The target was structural protein VP2 of Alphaportoglobovirus, possibly a single domain of it. The site was largely helical, with hydrophobic side chains lying between acidic and basic patches. The binder was a nanobody, numbered sequentially rather than by an antibody scheme. All structures and binding effects described here were predicted, not measured.

Target sequence: MSESDILEILTRTNPRDREVAVDIFGDGLPASTLAEMWDVSKRAVYLFKSGSEHPSDETLINMWETGTDQQRKEFLEYYKTVLQRVSKLVDNLLEYYSRGGGQTEQTEGFS

Starting nanobody: DVQLQASGGGSVQAGGSLRLSCVASQNPSSFHYMGWYRQVPGSQRERVALILDDTANYAGSVEGRFTISRDNAKNSIYLQMNNLKPEDSAVYYCRAVRGGSYWGQGTQVTVSS

Predicted starting complex, target first:
């Protein structure tokens, strides 16, 4: 897996995905250790854990690079599930519009 | 504090079925995701299934045989295990993820040939 593939995955994550990354990559370690690993203040670690702030792209890359292979696999399994959900939602919408979707008469609901 | 209580393990013949339950102290929708993991002595825990909202992901070795589900009204997730094989024998753990990981106590599943 190339460095650019990893970077593209990580930089496309949304704030909720980054909360999950904090949960996975920070599992079982004290905030002082995480702060050193991620090159952030201890206060930032607490804010990440609470969801009040989210890791920047740079911090997320540090989390990935200092993580274990098991943590990387866990995050990828999570993110794959997010993508599967989005794909399913898109498929449902494509099916809806293939059946004439929003073009129904004004008296009909949507499915 | 989040508490998870797993149950439903037991002994069963190969080809049989078991249903594991995990009761959470909070609504399962409050977590980013939940899942089931298993561990054989001397090995690391491995993912069996995870559930994110209404979408599930499975380990390849159990796909088509196991089903994870969620019942928010009962604060529970379940693992329906069908067509069990001896290699499915393990201690099964439920997990919830939000601000860290929360693990249930293990429940033993033993599948005899």
């Amino acid at each position: 897996m190339s460095e650019s593939d990893i970077l593209e995955i990580l930089t496309r994550t949304n704030p909720r995905d980054r909360e999950v990354a904090v949960d996975i990559f920070g599992d079982g370690l004290p905030a002082s250790t995480l702060a050193e690993m991620w090159d952030v203040s201890k206060r930032a670690v607490y804010l990440f854990k609470s969801g009040s702030e989210h890791p920047s792209d740079e911090t997320l890359i540090n989390m990935w690079e200092t993580g274990t292979d098991q943590q990387r696999k866990e995050f990828l399994e999570y993110y794959k599930t997010v993508l599967q959900r989005v794909s399913k939602l898109v498929d449902n919408l494509l099916e809806y519009y293939s059946r004439g979707g929003g073009q129904t008469e004004q008296t009909e609901g949507f499915s | 504090d989040v508490q998870l209580q797993a149950s439903g393990g037991g002994s069963v013949q190969a080809g049989g079925s078991l249903r594991l339950s995990c009761v959470a102290s909070q609504n399962p929708s409050s977590f980013h995701y939940m899942g089931w993991y298993r561990q054989v002595p001397g090995s690391q825990r491995e993912r069996v299934a995870l559930i994110l909202d209404d979408t599930a992901n499975y380990a390849g070795s159990v796909e088509g045989r196991f089903t994870i589900s969620r019942d928010n009204a009962k604060n529970s997730i379940y693992l329906q295990m069908n067509n069990l094989k001896p290699e499915d024998s393990a201690v099964y753990y439920c997990r919830a993820v939000r601000g860290g990981s929360y693990w249930g106590q293990g429940t033993q599943v033993t599948v005899s040939s």

Each mutant was made from the best design so far and compared with it.

## Mutant 1

D53E and D54H altered CDR2, and G100L altered CDR3. D53 had formed a salt bridge with target R85, D54 had grazed target K88, and the G100 backbone had hydrogen-bonded to target D23. The combination was predicted to diminish binding. No reliable pose emerged, and no single change could be blamed.

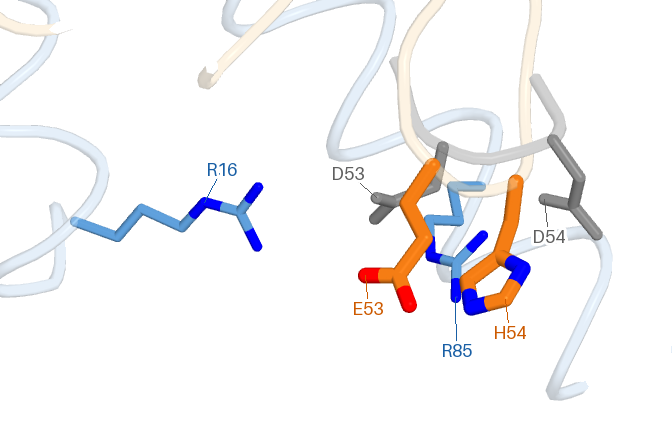
D53E and D54H overlaid on the earlier pose near target R16 and R85, with old side chains gray, new ones orange and target residues blue. In every panel, a dashed line is a polar contact in that particular model; only those that persist from model to model count as bonds in the text.

## Mutant 2

S101G removed a CDR3 side chain that had only brushed target D27. This mutant was expected to be a stronger binder and was carried forward. G101 made little contact, but binder Y33 and R45 gained hydrogen bonds to target E74 and Q70, and binder L52 reached target T81, while binder H32 lost target E19. Glycine's flexibility may have let the nanobody settle differently.

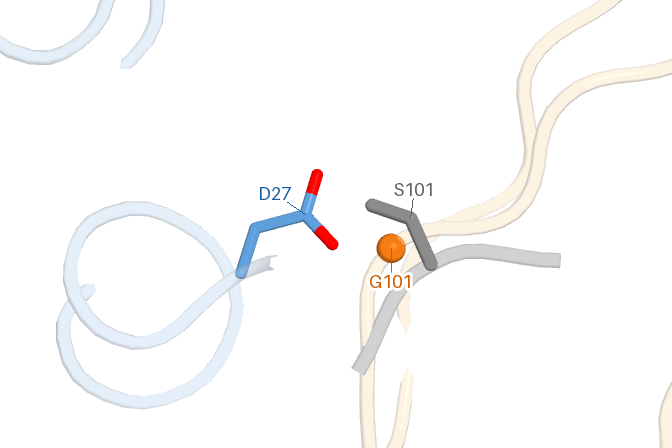
S101G beside target D27.

## Mutant 3

D53I replaced a CDR2 aspartate that now formed salt bridges with target R16 and R85. The change was predicted to boost binding and was kept. I53 gave up the charge pairing but still packed against R85. Hydrophobic contact with the arginine's aliphatic stem may have sufficed, since exposed salt bridges often contribute little.

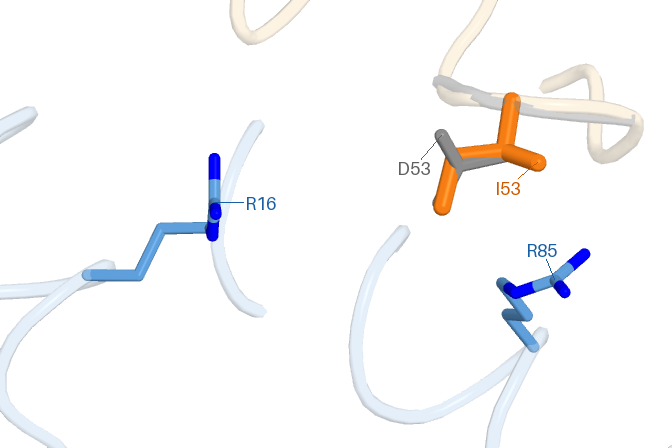
D53I with target R16 and R85.

## Mutant 4

In CDR3, V97Y enlarged a residue that had rested against target D23. A much weaker binder was expected. The complex could not be modelled with confidence; a rigid ring may have fitted poorly beside this acidic patch.

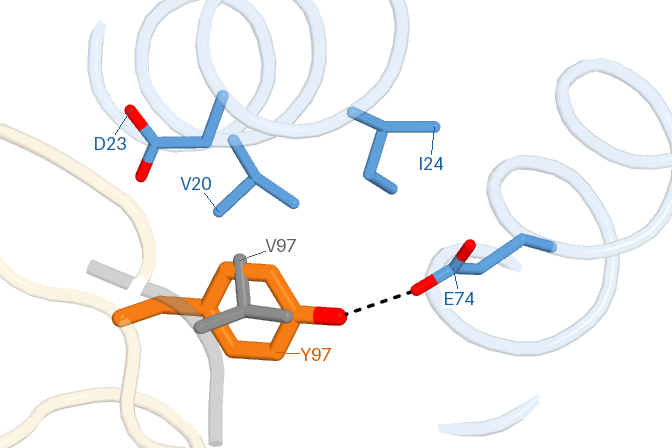
V97Y with target V20, D23, I24 and E74.

## Mutant 5

D54G removed a CDR2 carboxylate that by now paired with target R85 and K88. This was predicted to diminish binding sharply. G54 made no lasting target contact, and new packing of binder R95 on target E74 apparently did not make up for the lost salt bridges.

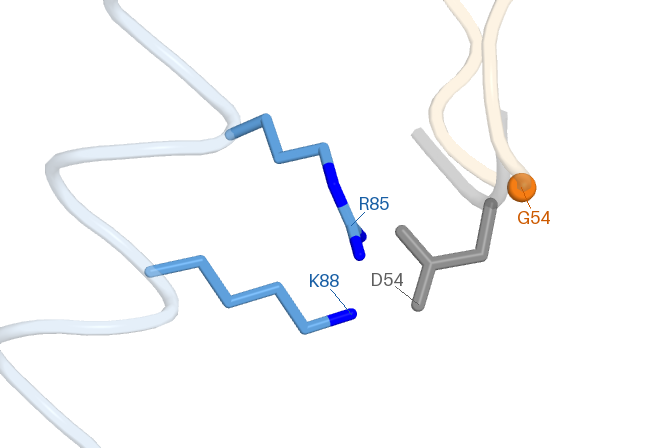
D54G with target R85 and K88.

## Mutant 6

Y33F deleted the hydroxyl of a CDR1 tyrosine that had hydrogen-bonded to target E74 and packed on target Y78. Predicted binding was essentially unchanged, and Y33 was retained. F33 lay against target V20, I24, E74 and Y78, so broader packing may have offset the missing hydrogen bond.

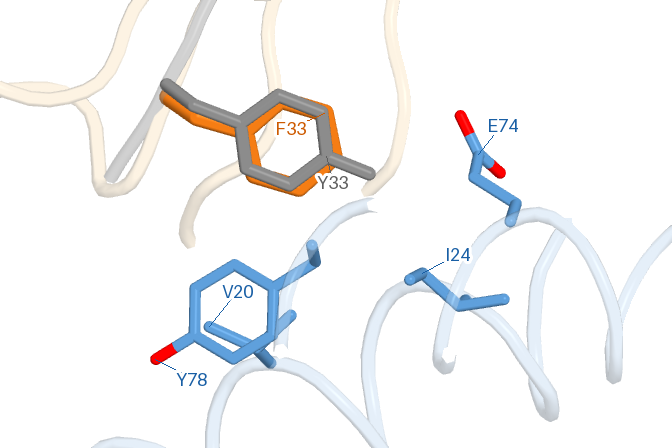
Y33F among target V20, I24, E74 and Y78.

## Mutant 7

Y33L, T55E and G99T changed one residue in each CDR. Y33 had contacted target E74 and Y78, T55 had packed on target T81 and R85, and the G99 backbone had bonded to target D23. The mutant was expected to be a far weaker binder. It had no dependable pose, leaving the individual effects unresolved.

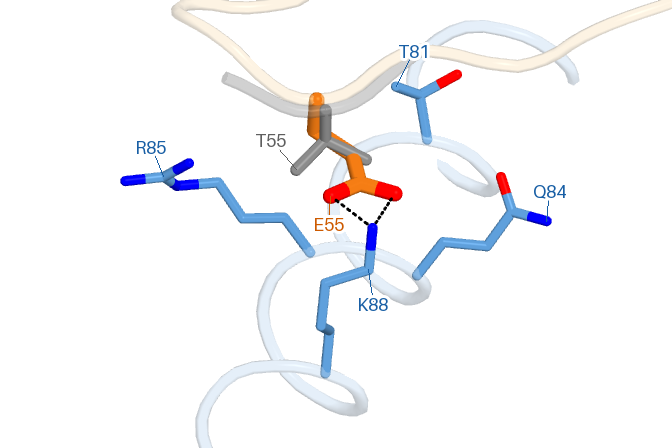
T55E with target T81, Q84, R85 and K88.

## Mutant 8

H32Y, L52Y and V97R likewise spanned the CDRs. H32 had packed on target R16 and V20 and was again hydrogen-bonded to E19. L52 had touched target Y78 and T81, and V97 had touched target D23. Together the changes were predicted to boost binding, and all were carried forward.

Y32 kept the histidine's contacts and added packing on target E19 and D23, while Y52 extended to target V82 and R85. R97 formed salt bridges with target D23, D27 and E74, bonded to the D23 backbone and packed on I24. The binder's G101 backbone also bonded to target D27, although binder R95 lost that partner and binder R45 lost target Q70. Wider aromatic coverage and a positive charge among carboxylates plausibly helped, but their shares could not be separated.

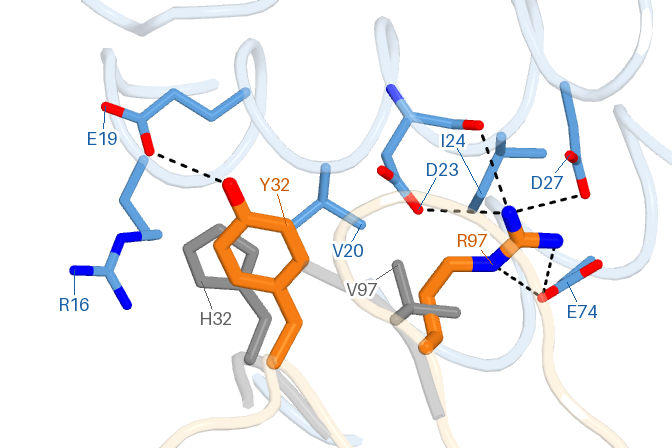
H32Y and V97R with target R16, E19, V20, D23, I24, D27 and E74.

## Mutant 9

L50D, D54E and T55K all fell in CDR2. L50 had packed on target E77 and T81, and D54 had paired with target R85 and K88. T55 had packed on target T81, Q84 and R85 and hydrogen-bonded to K88. The set was predicted to diminish binding greatly. No credible pose was found; placing aspartate near target E77 or lysine near target R85 and K88 could have caused repulsion.

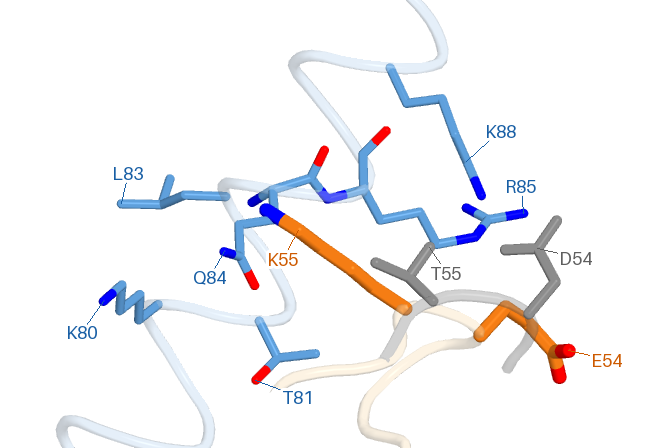
T55K and D54E overlaid on the earlier pose with target K80, T81, L83, Q84, R85 and K88.

## Mutant 10

T55Q lengthened the CDR2 residue lying against target T81, Q84, R85 and K88. The result was expected to be a much weaker binder. Its placement was uncertain, suggesting that polarity alone could not replace threonine's compact fit.

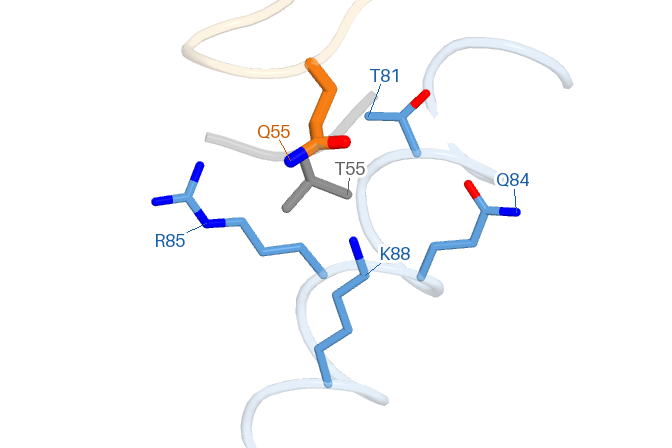
T55Q with target T81, Q84, R85 and K88.

## Mutant 11

G101L added a side chain where the CDR3 backbone had bonded to target D27. It was predicted to diminish binding severely, and no reliable complex emerged. As glycine had also outperformed serine, the loop probably needed flexibility or clearance here.

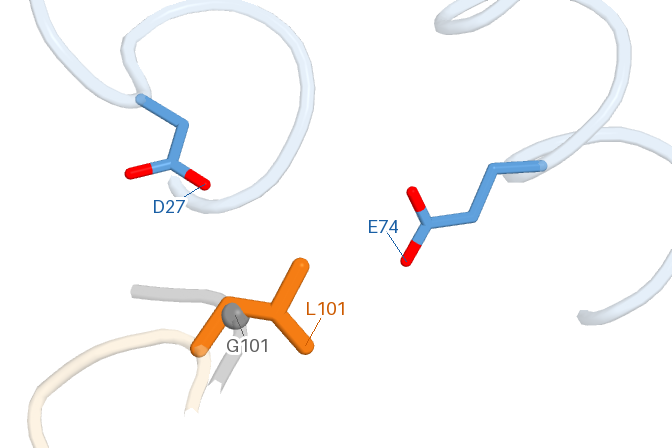
G101L overlaid on the earlier pose near target D27 and E74.

## Mutant 12

L50Y put a ring in place of the CDR2 leucine packed on target E77 and T81. A far weaker binder was expected. The nanobody shifted, leaving Y50 scarcely touching E77. Binder Y32 traded its hydrogen bond to target E19 for one to D23, and binder Y33 lost target E74 and Y78, despite new contacts from binder Y52. The ring was probably too bulky for the original arrangement.

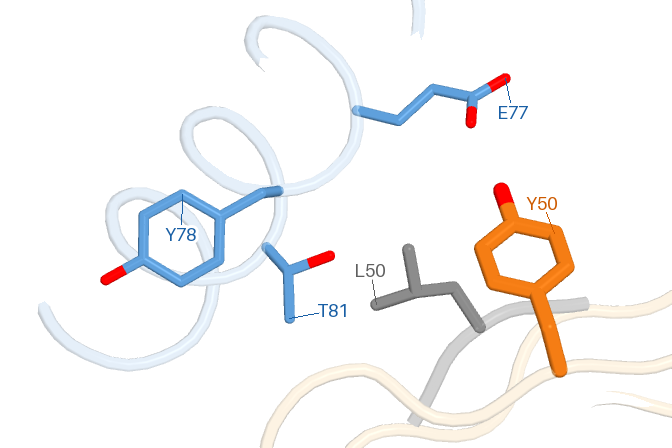
L50Y with target E77, Y78 and T81.

## Mutant 13

D54K reversed the charge of the CDR2 residue paired with target R85 and K88. The reversal was predicted to diminish binding markedly. No confident placement was obtained, consistent with lost salt bridges and repulsion from the basic patch.

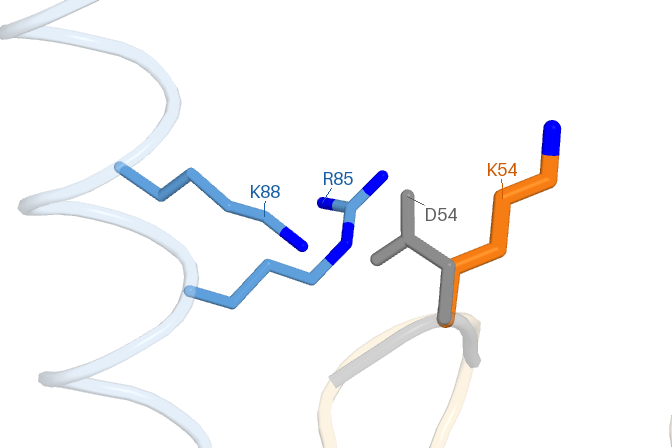
D54K overlaid on the earlier pose beside target R85 and K88.

## Mutant 14

Y32V in CDR1 was combined with G99Q and G100E in CDR3. Y32 had covered target R16, E19, V20 and D23, and both glycine backbones had bonded to D23. This mutant was expected to be a much weaker binder. Its pose was unresolved; ring loss, a stiffer loop or a carboxylate near target D23 could each have contributed.

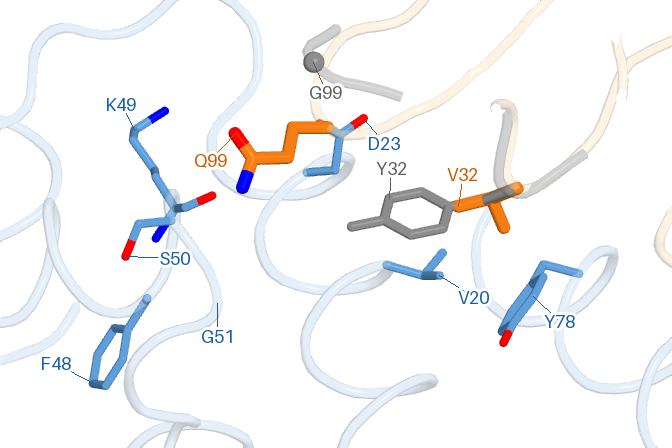
Y32V and G99Q overlaid on the earlier pose with target V20, D23, F48, K49, S50, G51 and Y78.

## Mutant 15

Y32L replaced the CDR1 ring that had spanned target R16, E19, V20 and D23 and hydrogen-bonded to E19. The change was predicted to diminish binding substantially. L32 reached only V20 and D23, suggesting that leucine covered too little of this helix.

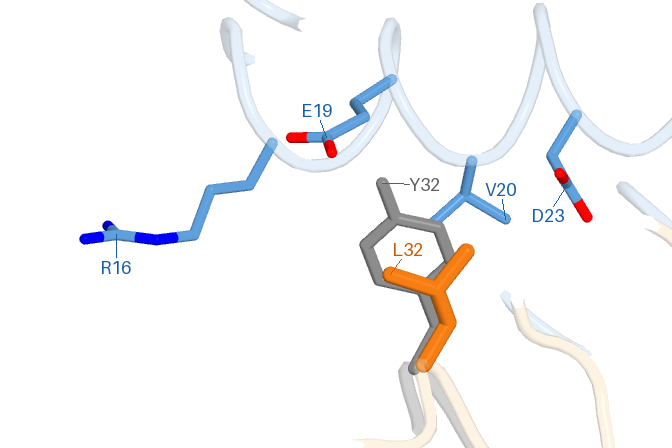
Y32L with target R16, E19, V20 and D23.

## Mutant 16

T55L in CDR2 accompanied R97Y and G100L in CDR3. T55 had contacted target T81, Q84, R85 and K88, R97 had paired with target D23, D27 and E74, and G100 had bonded to D23. Expected binding was far weaker. L55 lost T81 and K88, Y97 merely packed on target V20 and I24, and L100 kept its backbone bond. Neighbouring contacts also rearranged. The missing salt bridges were a plausible cause, though not an isolated one.

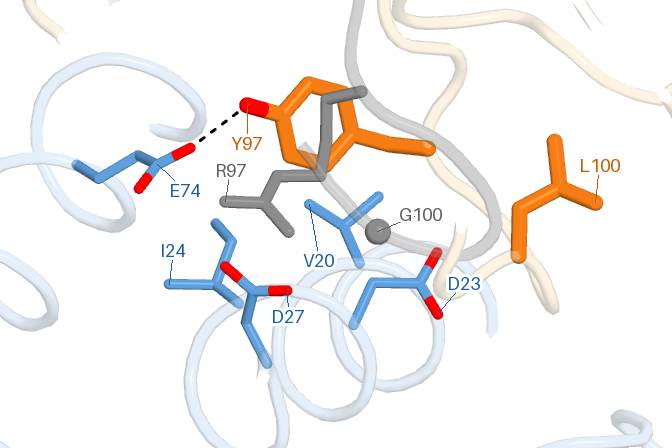
R97Y and G100L with target V20, D23, I24, D27 and E74.

## Mutant 17

Y32F removed the hydroxyl from the CDR1 tyrosine hydrogen-bonded to target E19. It was predicted to leave binding about the same, and Y32 stayed. F32 packed on target E19, V20 and D23, while binder R98 gained a salt bridge with E19. Given the leucine result, the ring seemed more important than the hydroxyl.

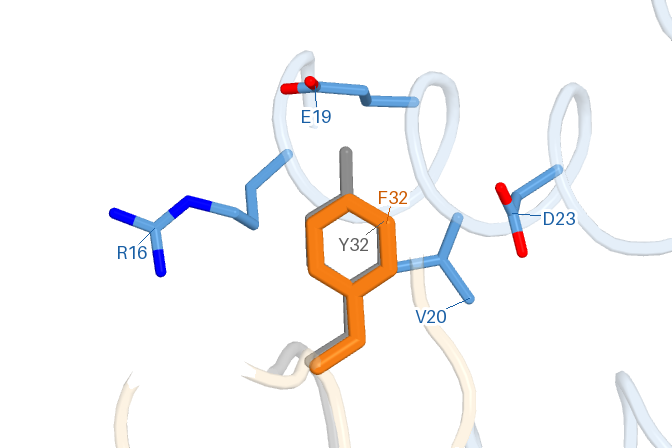
Y32F with target R16, E19, V20 and D23.

## Mutant 18

Y52F and A56K in CDR2 were joined by G101L in CDR3. Y52 had packed on target Y78, T81, V82 and R85, A56 had skimmed target T81 and Q84, and G101 had bonded to target D27. The mutant was expected to be a far weaker binder and lacked a trustworthy pose. G101L alone had behaved similarly, so little could be inferred about the other changes.

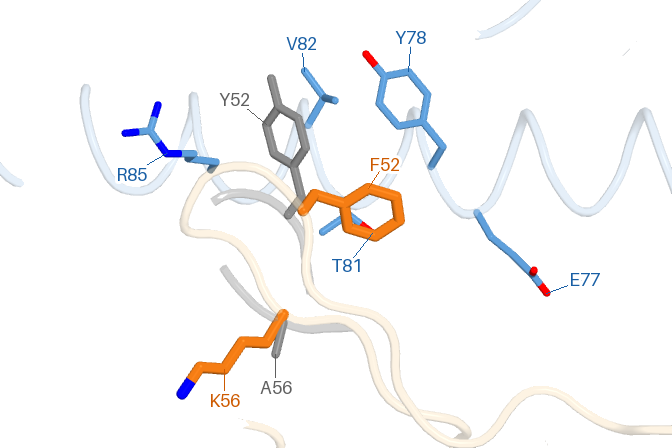
Y52F and A56K overlaid on the earlier pose with target E77, Y78, T81, V82 and R85.

## Mutant 19

T55V exchanged a hydroxyl for a methyl group in the CDR2 residue that had hydrogen-bonded to target K88. This was predicted to diminish binding greatly, with no reliable pose. Because valine resembles threonine in shape and polar glutamine had also fared badly, the position probably needed both compactness and a hydroxyl.

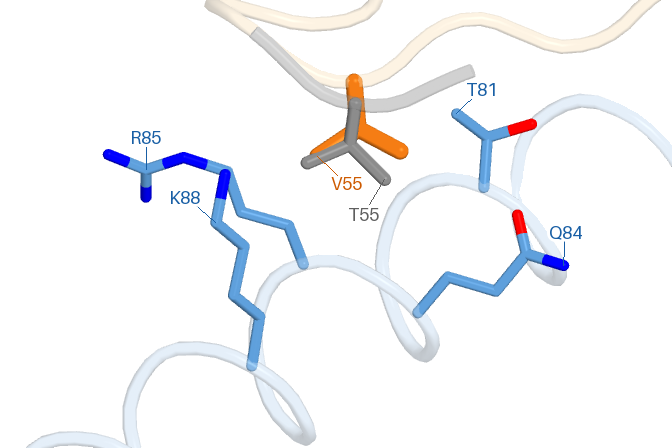
T55V with target T81, Q84, R85 and K88.

## Final design and preferences of the site

The best design was mutant 8, carrying H32Y, L52Y, D53I, V97R and S101G. Its interface was modelled with confidence, and it was expected to be a much stronger binder than the starting nanobody.

Final nanobody: DVQLQASGGGSVQAGGSLRLSCVASQNPSSFYYMGWYRQVPGSQRERVALIYIDTANYAGSVEGRFTISRDNAKNSIYLQMNNLKPEDSAVYYCRARRGGGYWGQGTQVTVSS

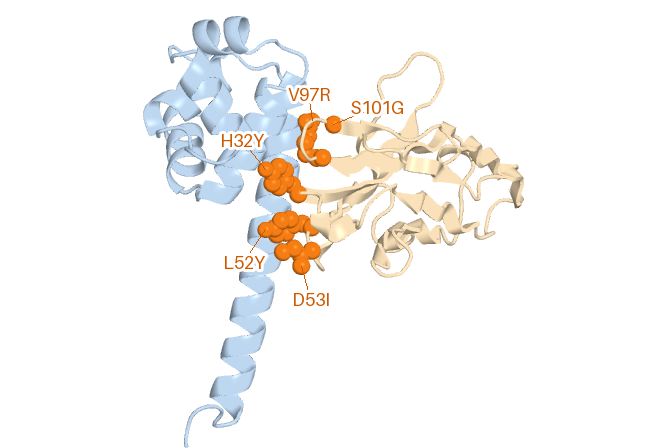
The final complex, with the target pale blue, the binder pale orange and side chains differing from the start as orange spheres.

The predictions favored aromatic rings at binder positions 32 and 33, over target V20 and Y78, with tyrosine and phenylalanine about equal. Facing the helix from target E77 to K88, they favored L50, a hydrophobic I53, an acidic D54 and the small hydroxyl-bearing T55. Y52 against this helix and R97 among target D23, D27 and E74 were favored as part of a combination. Binder G99 to G101 presented their backbone to target D23 and D27, though only G101 was tested alone. Binder R47, N57 and R95 contacted target E77, Q84 and E74, respectively, but were never varied.

The predictions argued against leucine at binder position 32 or 101, tyrosine at 50 or 97, removing or reversing the charge at 54, and lengthening T55 or replacing its hydroxyl.